The target was a bacterial metallophosphoesterase.

Target sequence: MFIGDIVGQPGRTAVTQYLPQVLEEYNPDLTIANAENAANGRGLTPKLAEMLFDANVDILTMGNHVWDNKDIFGYIEDEKRIVRPANFPKGAPGQGFTLVRAGNVQIAVVNLLGRVFMGDYDSPFVAIDQILEEIGDASRHIFVDFHAEATSEKLAFAHYVDGRVSAVIGTHTHVQTADEQILLHGTAYLTDVGMCGPVNSIIGMKTEQVIQRFLTQMPIRFEVENGPAMLNAVCIDLSDTGKAVSIERIHLK

Starting binder, a 63-residue minibinder: HESRRDRAADEMAAFAEFMQRLRRAIASMDDGSGSAEQKARLLRELDRISAEYFEERFRQYRQ

Co-folded model of the target and the binder:
């Protein structure tokens, strides 16, 4: 089970409200969530991480906002349940992948950043090759949260690793795509899982503020929208060999 | 007045950004006669420097 970008308090509330029924229906062996927007739309705090773990999320993935909260640096170094993007410079706090037991298998959970319209990160294509070599025979079940803007980069990455990882699920754009598939060599793919956040918003933010930025090109600060929130997730079944058997989008509001 | 912890966190974030720009610049070099081995050596040196920097600054962060 993979839960999309948790955006602010409305996103966190949607998780605590909807996740119990989702877990009961799907009974997943592992629940992963992208938490890089959990603290008011940018970053994560140790307190919010613990709240999500207490809500039965097993692993947290991050994104380009991982460093926005200064309390996270120490917490993330000691917490193996949080995975930050691997393509940061060597020695940065935390880890770019983790191995976790899920049912009878070890699952590797990997987090990577795309570069197109994002920043000057190390190549995610080079990074995944290094990670797969480091994992070696420790796991055949490898999940990648690919946090990226450009759909062409997400697709190129997924095809590059097809048959070598179990799933590549995109995050960052906050809009769930309808292109879930299993690629030719057995890798599950979805361009973007979407966000957990306010329904009546522009990708989590107050509509008037976003519209004013586009109309005026003035530097307007965006705030997380309040109100009813949705949960976006994906459920992926893996075989004993680590190939994807099925992928199903989940959308609750 | 920033705390010592907060200053170390800010320094680590700034260093990460600087290293990213430097590594990308080295990776994109095409001097026509440049050695792929020389690029790889430079990138390995930057990895060593980066790991040493974060180890020291993270120690300061925990103080």
């Amino acid at each position: 089970m993979f839960i999309g970008d948790i955006v602010g308090q409305p996103g966190r509330t949607a998780v605590t409200q909807y996740l119990p029924q989702v877990l009961e229906e799907y009974n997943p062996d592992l629940t992963i969530a992208n938490a890089e927007n959990a603290a008011n739309g940018r970053g994560l705090t140790p307190k919010l991480a613990e709240m999500l773990f207490d809500a039965n999320v097993d692993i947290l993935t991050m994104g380009n906002h991982v460093w926005d909260n200064k309390d996270i640096f120490g917490y993330i170094e000691d917490e193996k349940r949080i995975v930050r993007p691997a393509n940061f410079p060597k020695g940065a706090p935390g880890q770019g992948f983790t191995l976790v037991r899920a049912g009878n298998v070890q699952i590797a959970v990997v987090n990577l950043l795309g570069r197109v319209f994002m920043g000057d990160y190390d190549s995610p294509f080079v990074a995944i090759d290094q990670i797969l070599e480091e994992i070696g025979d420790a796991s055949r079940h490898i999940f990648v949260d690919f946090h990226a803007e450009a759909t062409s980069e997400k697709l190129a990455f997924a095809h590059y690793v097809d048959g070598r990882v179990s799933a590549v699920i995109g995050t960052h754009t906050h809009v769930q795509t309808a292109d879930e598939q299993i690629l030719l060599h057995g890798t599950a793919y979805l361009t973007d899982v979407g966000m957990c956040g306010p329904v009546n918003s522009i990708i989590g933010m107050k509509t008037e503020q976003v519209i004013q930025r586009f109309l005026t090109q003035m530097p307007i600060r965006f705030e997380v929208e309040n109100g009813p929130a949705m949960l976006n997730a994906v459920c992926i079944d893996l075989s004993d060999t680590g190939k994807a058997v099925s992928i199903e989008r989940i959308h609750l509001k | 007045h920033e705390s010592r912890r907060d200053r170390a966190a800010d320094e680590m974030a700034a260093f990460a950004e600087f290293m990213q720009r430097l590594r990308r610049a080295i990776a994109s070099m095409d001097d026509g006669s440049g050695s792929a081995e020389q690029k790889a050596r430079l990138l390995r040196e930057l990895d060593r420097i980066s790991a040493e920097y974060f180890e020291e600054r993270f120690r300061q962060y925990r103080q």

All structures and changes in binding described here were computed, not measured.

## Variant 1: positions 16 and 58

Two substitutions were made to the binder, Ala16 to Met in helix 1 and Phe58 to Met in helix 2, and predicted binding improved. Ala16 had touched only the target's Pro89, whereas the longer Met16 also reached Trp67. Met58 kept the phenylalanine's contacts with target Phe73 and Pro93 but lost Gly74 and Glu77. Added nonpolar packing at position 16 may explain the gain, though neither substitution was tested alone. This variant became the baseline.

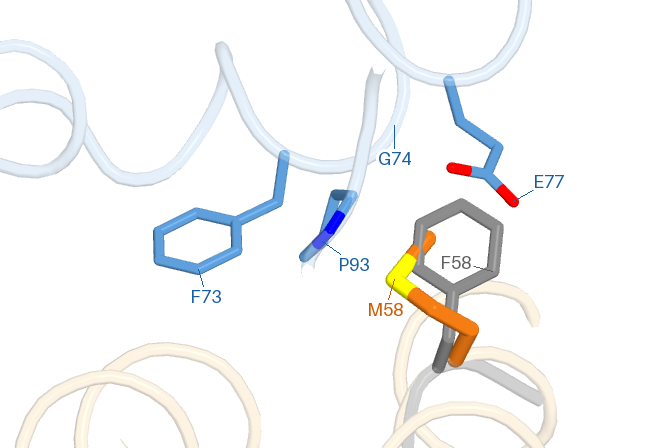
Phe58 to Met, with the old side chain gray, the new one orange, and target Phe73, Gly74, Glu77 and Pro93 blue. Each close-up shows one of several predicted models, with close polar atoms joined by dashes; the discussion ignores those that don't recur across predictions.

## Variant 2: positions 20 and 24

Gln20 to Arg with Arg24 to Tyr, both in helix 1, rendered the binder far less potent in the prediction. Gln20 had rested against target Pro89, Asp120 and Tyr121, while Arg24 had formed a salt bridge with Asp120. Tyr24 found no lasting partner, and Arg20 paired with target Glu77 instead. The binder's Arg21 and Arg23 also lost their packing against Asp120 and Asp122, suggesting that the helix had shifted away from this acidic loop. The baseline was retained.

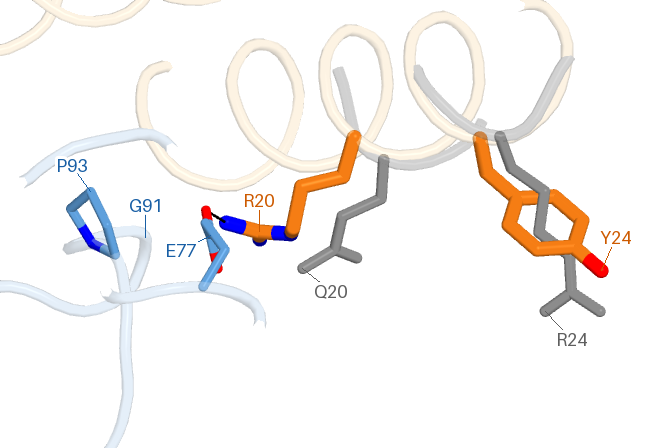
Gln20 to Arg and Arg24 to Tyr, with the old binder laid onto the new pose, beside target Glu77, Gly91 and Pro93.

## Variant 3: positions 23 and 62

There was reason to expect that Arg23 to Glu with Arg62 to Lys made binding much weaker. Arg23, in helix 1, had formed a salt bridge with target Asp122, and Arg62, at the end of helix 2, one with Asp78. The variant could not be placed reliably on the target. Glutamate facing Asp122 would turn attraction into repulsion, a likely cause since lysine preserves the charge at 62. The pair was discarded.

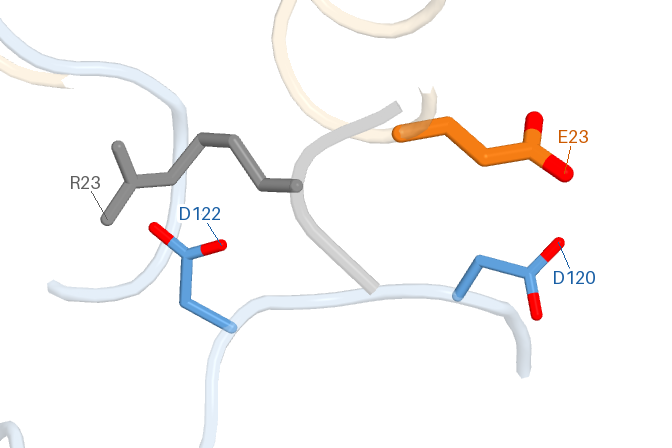
Arg23 to Glu near target Asp120 and Asp122, with the variant laid onto the earlier design's pose.

## Variant 4: position 51

With Ala51 to Leu in place, the binder was predicted to bind far worse. Ala51, in helix 2, had shared a backbone-to-backbone hydrogen bond with target Lys90, and the variant had no dependable bound structure. Such a bond requires the two chains to approach closely, so leucine may have been too bulky. Alanine stayed.

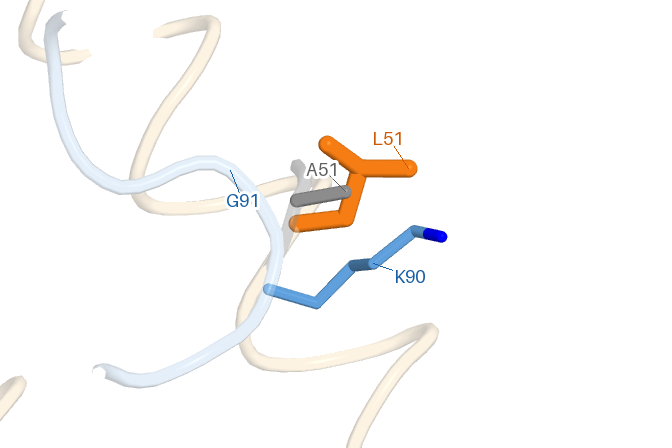
Ala51 to Leu near target Lys90 and Gly91, with the variant superimposed on the earlier design's pose.

## Variant 5: position 47

Evaluation of Asp47 to Ser predicted much poorer binding. Asp47, one helical turn before Ala51, had lain against target Lys90, and with serine the binder's position became uncertain. No salt bridge had been seen here, but the negative charge may still have complemented the lysine. The loss of one packing contact hardly explains so large a decline. Aspartate was kept.

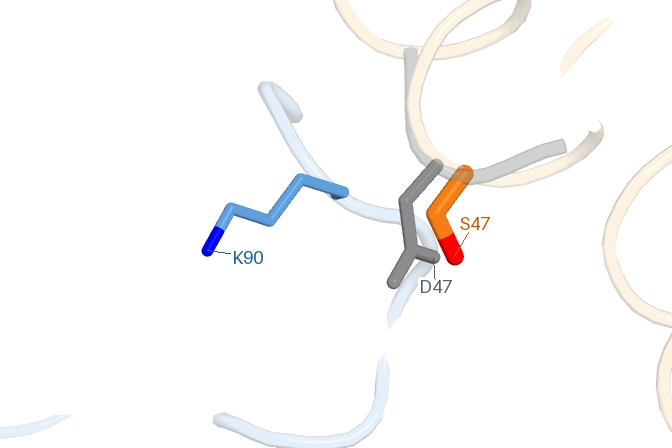
Asp47 to Ser beside target Lys90, with the variant laid onto the earlier design's pose.

## Variant 6: position 62

The Arg62 to Ala variant's affinity was estimated to be far below the baseline's. Arg62 had packed against target Glu77 and paired with Asp78, and without it no trustworthy binding arrangement emerged. Alanine has neither reach nor charge, so this end of helix 2 probably lost its hold on the acidic pair. The baseline stood.

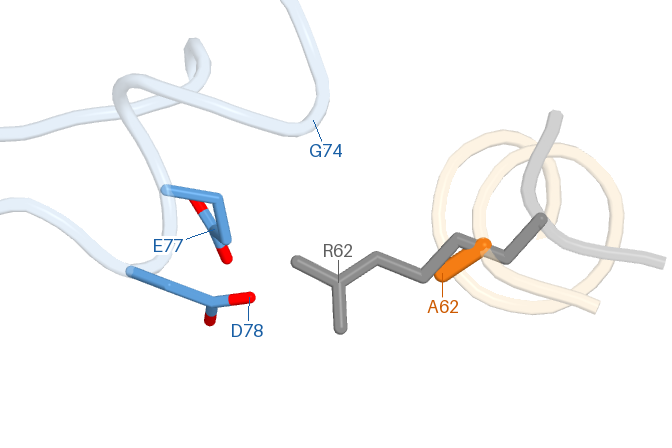
Arg62 to Ala near target Gly74, Glu77 and Asp78, with the variant overlaid on the earlier design's pose.

## Variant 7: positions 5 and 20

The binder received Arg5 to Glu and Gln20 to Leu, and the predicted result was a steep decline in binding. Arg5, near the start of helix 1, had formed a salt bridge with target Asp71, which glutamate would be expected to repel. Branched leucine might also have fitted poorly where Gln20 met Pro89, Asp120 and Tyr121. The modelled complex was too uncertain to show which mattered, and neither was kept.

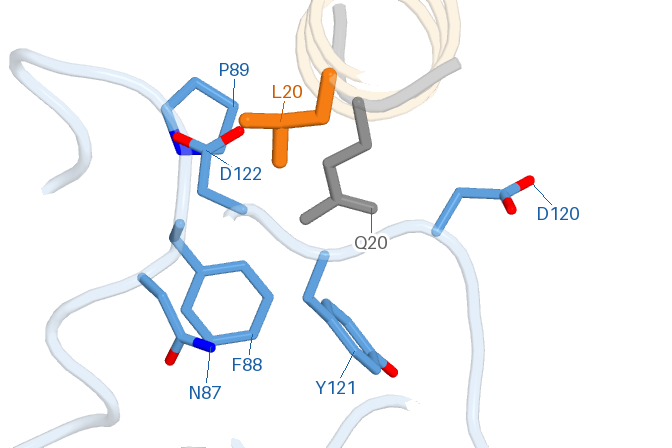
Gln20 to Leu near target Phe88, Pro89, Asp120 and Tyr121, with the variant laid onto the earlier design's pose.

## Variant 8: positions 20 and 24

Gln20 to Met with Arg24 to Lys made the binder more potent than the baseline in the prediction. Met20 kept glutamine's partners and added target Phe88, a natural match for a flexible, nonpolar chain. Lys24 preserved the salt bridge to Asp120. It gave up arginine's hydrogen bond to the Gly119 backbone but also avoided a close approach to the target's positively charged Arg115. Elsewhere, binder Met58 picked up Glu77. Either substitution could have contributed, and both entered the new baseline.

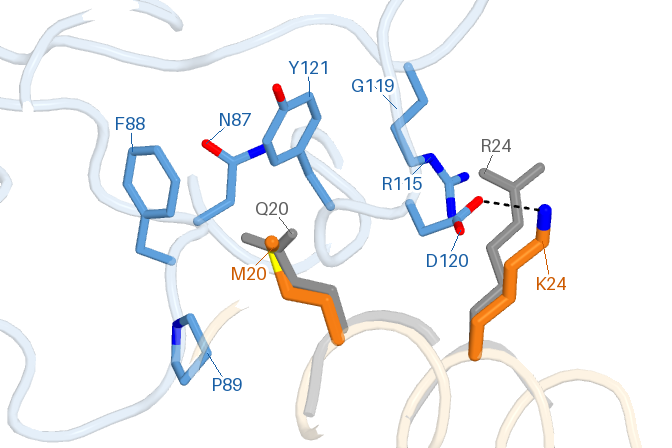
Gln20 to Met and Arg24 to Lys among target Phe88, Pro89, Arg115, Gly119, Asp120 and Tyr121.

## Variant 9: position 13

Ala13 to Ile was expected to make binding stronger. Ala13, in helix 1, had made no consistent contact with the target, whereas isoleucine packed against both Trp67 and Phe73. The larger hydrophobic side chain probably filled unused space beside these aromatic rings. Because it was the only change, the predicted gain belonged to Ile13, which joined the baseline.

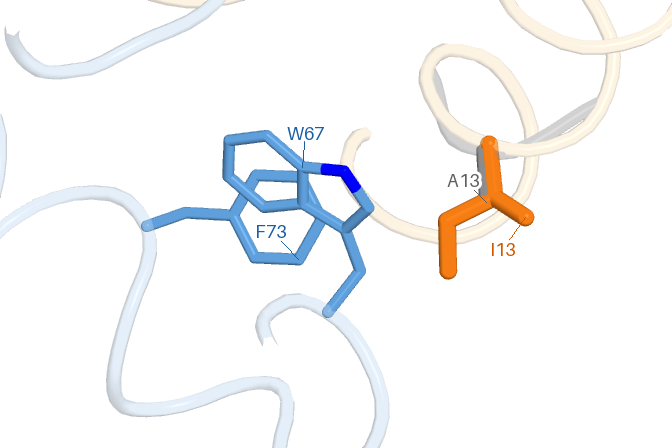
Ala13 to Ile beside target Trp67 and Phe73.

## Variant 10: positions 19 and 27

With Met19 to Phe and Ala27 to Glu in helix 1, the binder was predicted to bind about as well as before. Phe19 touched target Pro89 just as methionine had, and position 27 had no stable partner either way. New contacts from binder Met16 to Phe88 and from Ala51 to Lys90 brought no evident benefit. The baseline was unchanged.

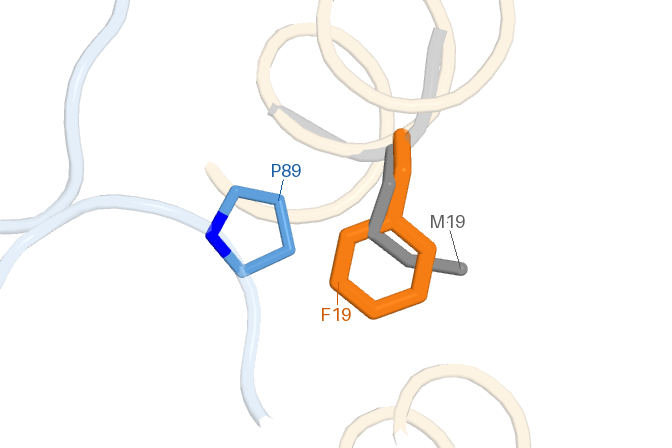
Met19 to Phe against target Pro89.

## Variant 11: position 19

Evaluating Met19 to Phe alone predicted essentially unchanged binding. The ring again met only Pro89, while binder Arg21 gained a contact with target Asp120. Either nonpolar side chain apparently covered the proline adequately, and the glutamate in the previous variant seemed to have mattered little. Met19 remained.

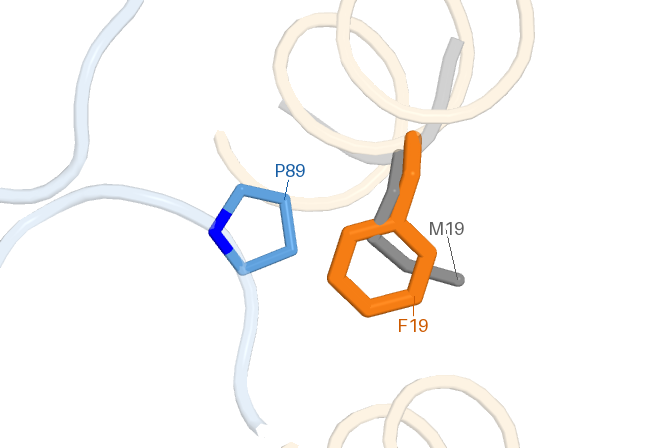
Met19 to Phe as a single substitution, next to target Pro89.

## Variant 12: positions 5 and 13

The variant combining Arg5 to Asn and Ile13 to Glu had a much lower estimated affinity than the baseline. Asn5 lost the salt bridge to target Asp71. Glu13 still touched Trp67 but no longer Phe73, and it brought a negative charge close to target Asp68. Both changes looked unfavorable, and new packing of binder Met16 against Phe73 and Ala92 did not make up the difference. Neither was carried forward.

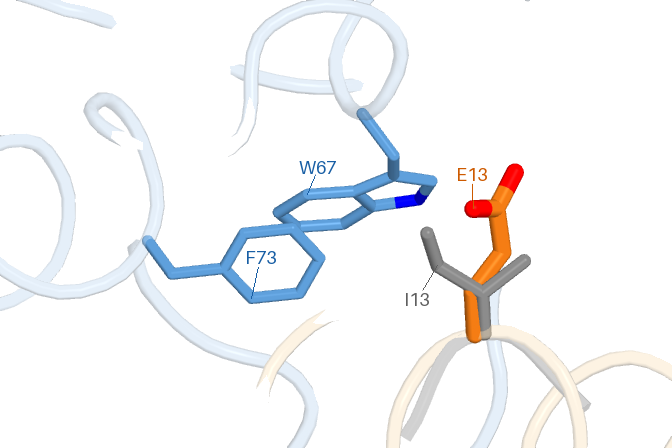
Ile13 to Glu beside target Trp67 and Phe73.

## Variant 13: position 62

Arg62 to Lys was introduced by itself, and predicted binding stayed about the same. In this baseline, Arg62 had hydrogen-bonded to the target's Gly74 backbone and formed a salt bridge with Asp78. Lysine only grazed Glu77 and Asp78, so a positive charge near them may have sufficed. This pointed to Arg23 to Glu as the main problem in variant 3, although the baseline had since changed. Arginine was retained.

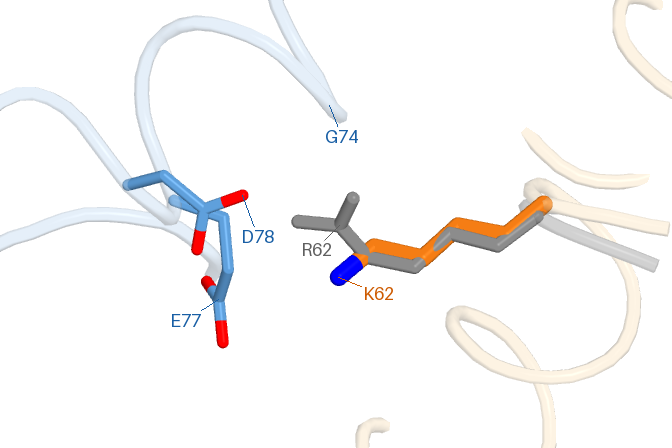
Arg62 to Lys near target Gly74, Glu77 and Asp78.

## Variant 14: position 52

Glu52 to Ala left the binder's predicted potency close to the baseline's. Neither side chain at this helix 2 position engaged the target consistently, so there was apparently little to gain or lose. The substitution was not adopted.

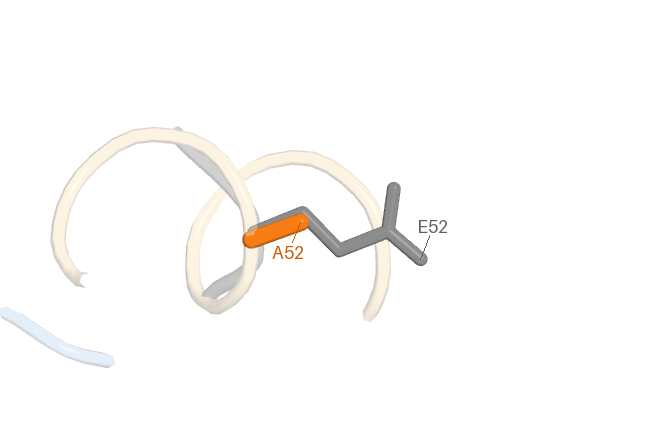
Glu52 to Ala, with no target residue close enough to be drawn.

## Variant 15: positions 5 and 62

There was reason to expect weaker binding from Arg5 to Leu with Arg62 to Gln. Leu5 lost touch with target Asp71. Gln62 offered Asp78 a hydrogen bond in place of the salt bridge and no longer bonded to Gly74. Binder Met16 gained Phe73 and Ala92, but removing two positive charges that faced aspartates probably cost more. Their separate shares were unknown, and both arginines stayed.

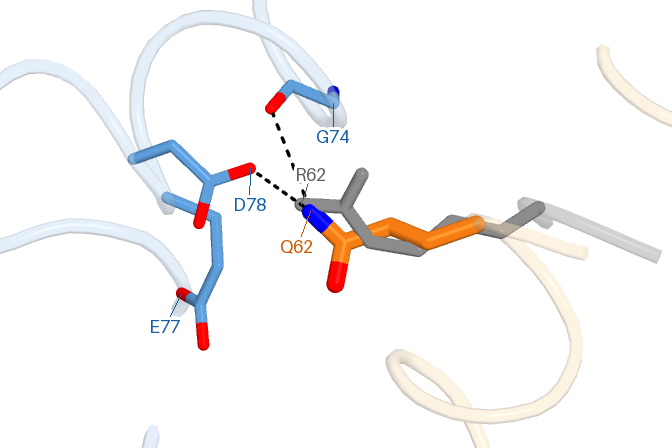
Arg62 to Gln near target Gly74, Glu77 and Asp78.

## Variant 16: position 61

With Tyr61 to Asn in place, the binder was predicted to bind worse. Tyr61, late in helix 2, had packed against target Phe73 and Gly74 and hydrogen-bonded to the Lys70 backbone. Asparagine, presumably too short, kept none of these interactions, and a new contact between binder Met16 and Phe73 did not compensate. Tyrosine was kept.

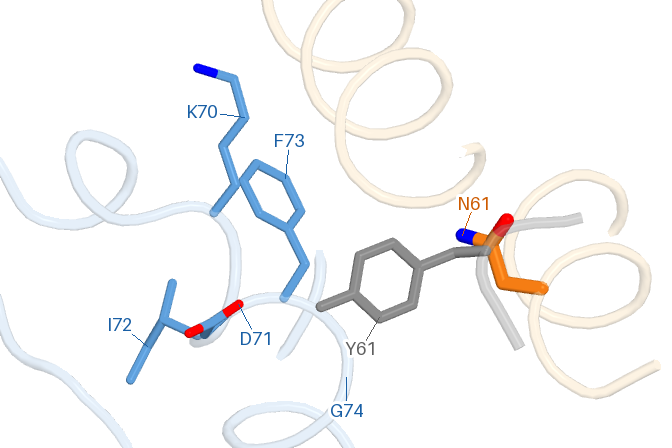
Tyr61 to Asn beside target Lys70, Phe73 and Gly74.

## The final design

The best design was variant 9, carrying Ala13 to Ile, Ala16 to Met, Gln20 to Met, Arg24 to Lys and Phe58 to Met. Its interface was modelled with confidence, and its predicted binding was far better than the starting binder's.

Final sequence: HESRRDRAADEMIAFMEFMMRLRKAIASMDDGSGSAEQKARLLRELDRISAEYFEERMRQYRQ

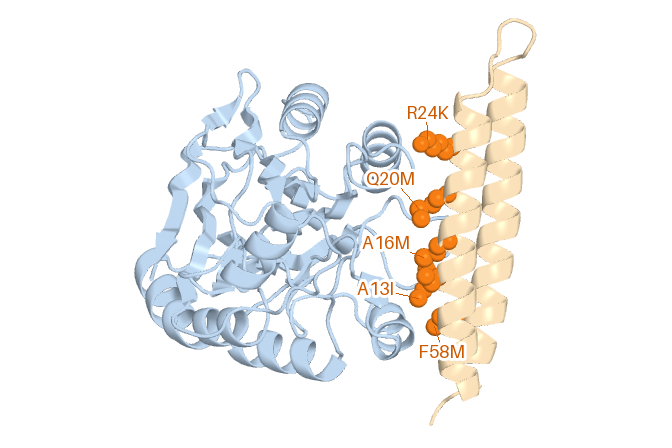
The final complex, with the target pale blue, the binder pale orange, and side chains that differ from the start as orange spheres.

## What this target wanted

The predictions favored nonpolar side chains along helix 1, against target Trp67, Phe73, Phe88 and Pro89. Isoleucine at binder position 13 was the one gain isolated, while methionines at 16 and 20 arrived in successful pairs. Position 19 accepted methionine or phenylalanine. On helix 2, Phe54 and Met58 covered target Pro93, and Tyr61 supplied both aromatic packing and a hydrogen bond.

Around this core, the predictions favored positive residues facing the target's aspartates: Arg5 at Asp71, Arg23 at Asp122, Lys24 at Asp120, and arginine or lysine at 62 near Asp78. The evidence for positions 5, 23 and 24 came only from paired substitutions. Beside target Lys90, the binder fared best with aspartate at 47 and a small alanine at 51.

The changes to avoid, on these predictions, were removing or reversing those charges, placing an acid at 13, adding bulk at 51 and shortening Tyr61. Changes at positions 27 and 52, which did not engage the target, made little predicted difference.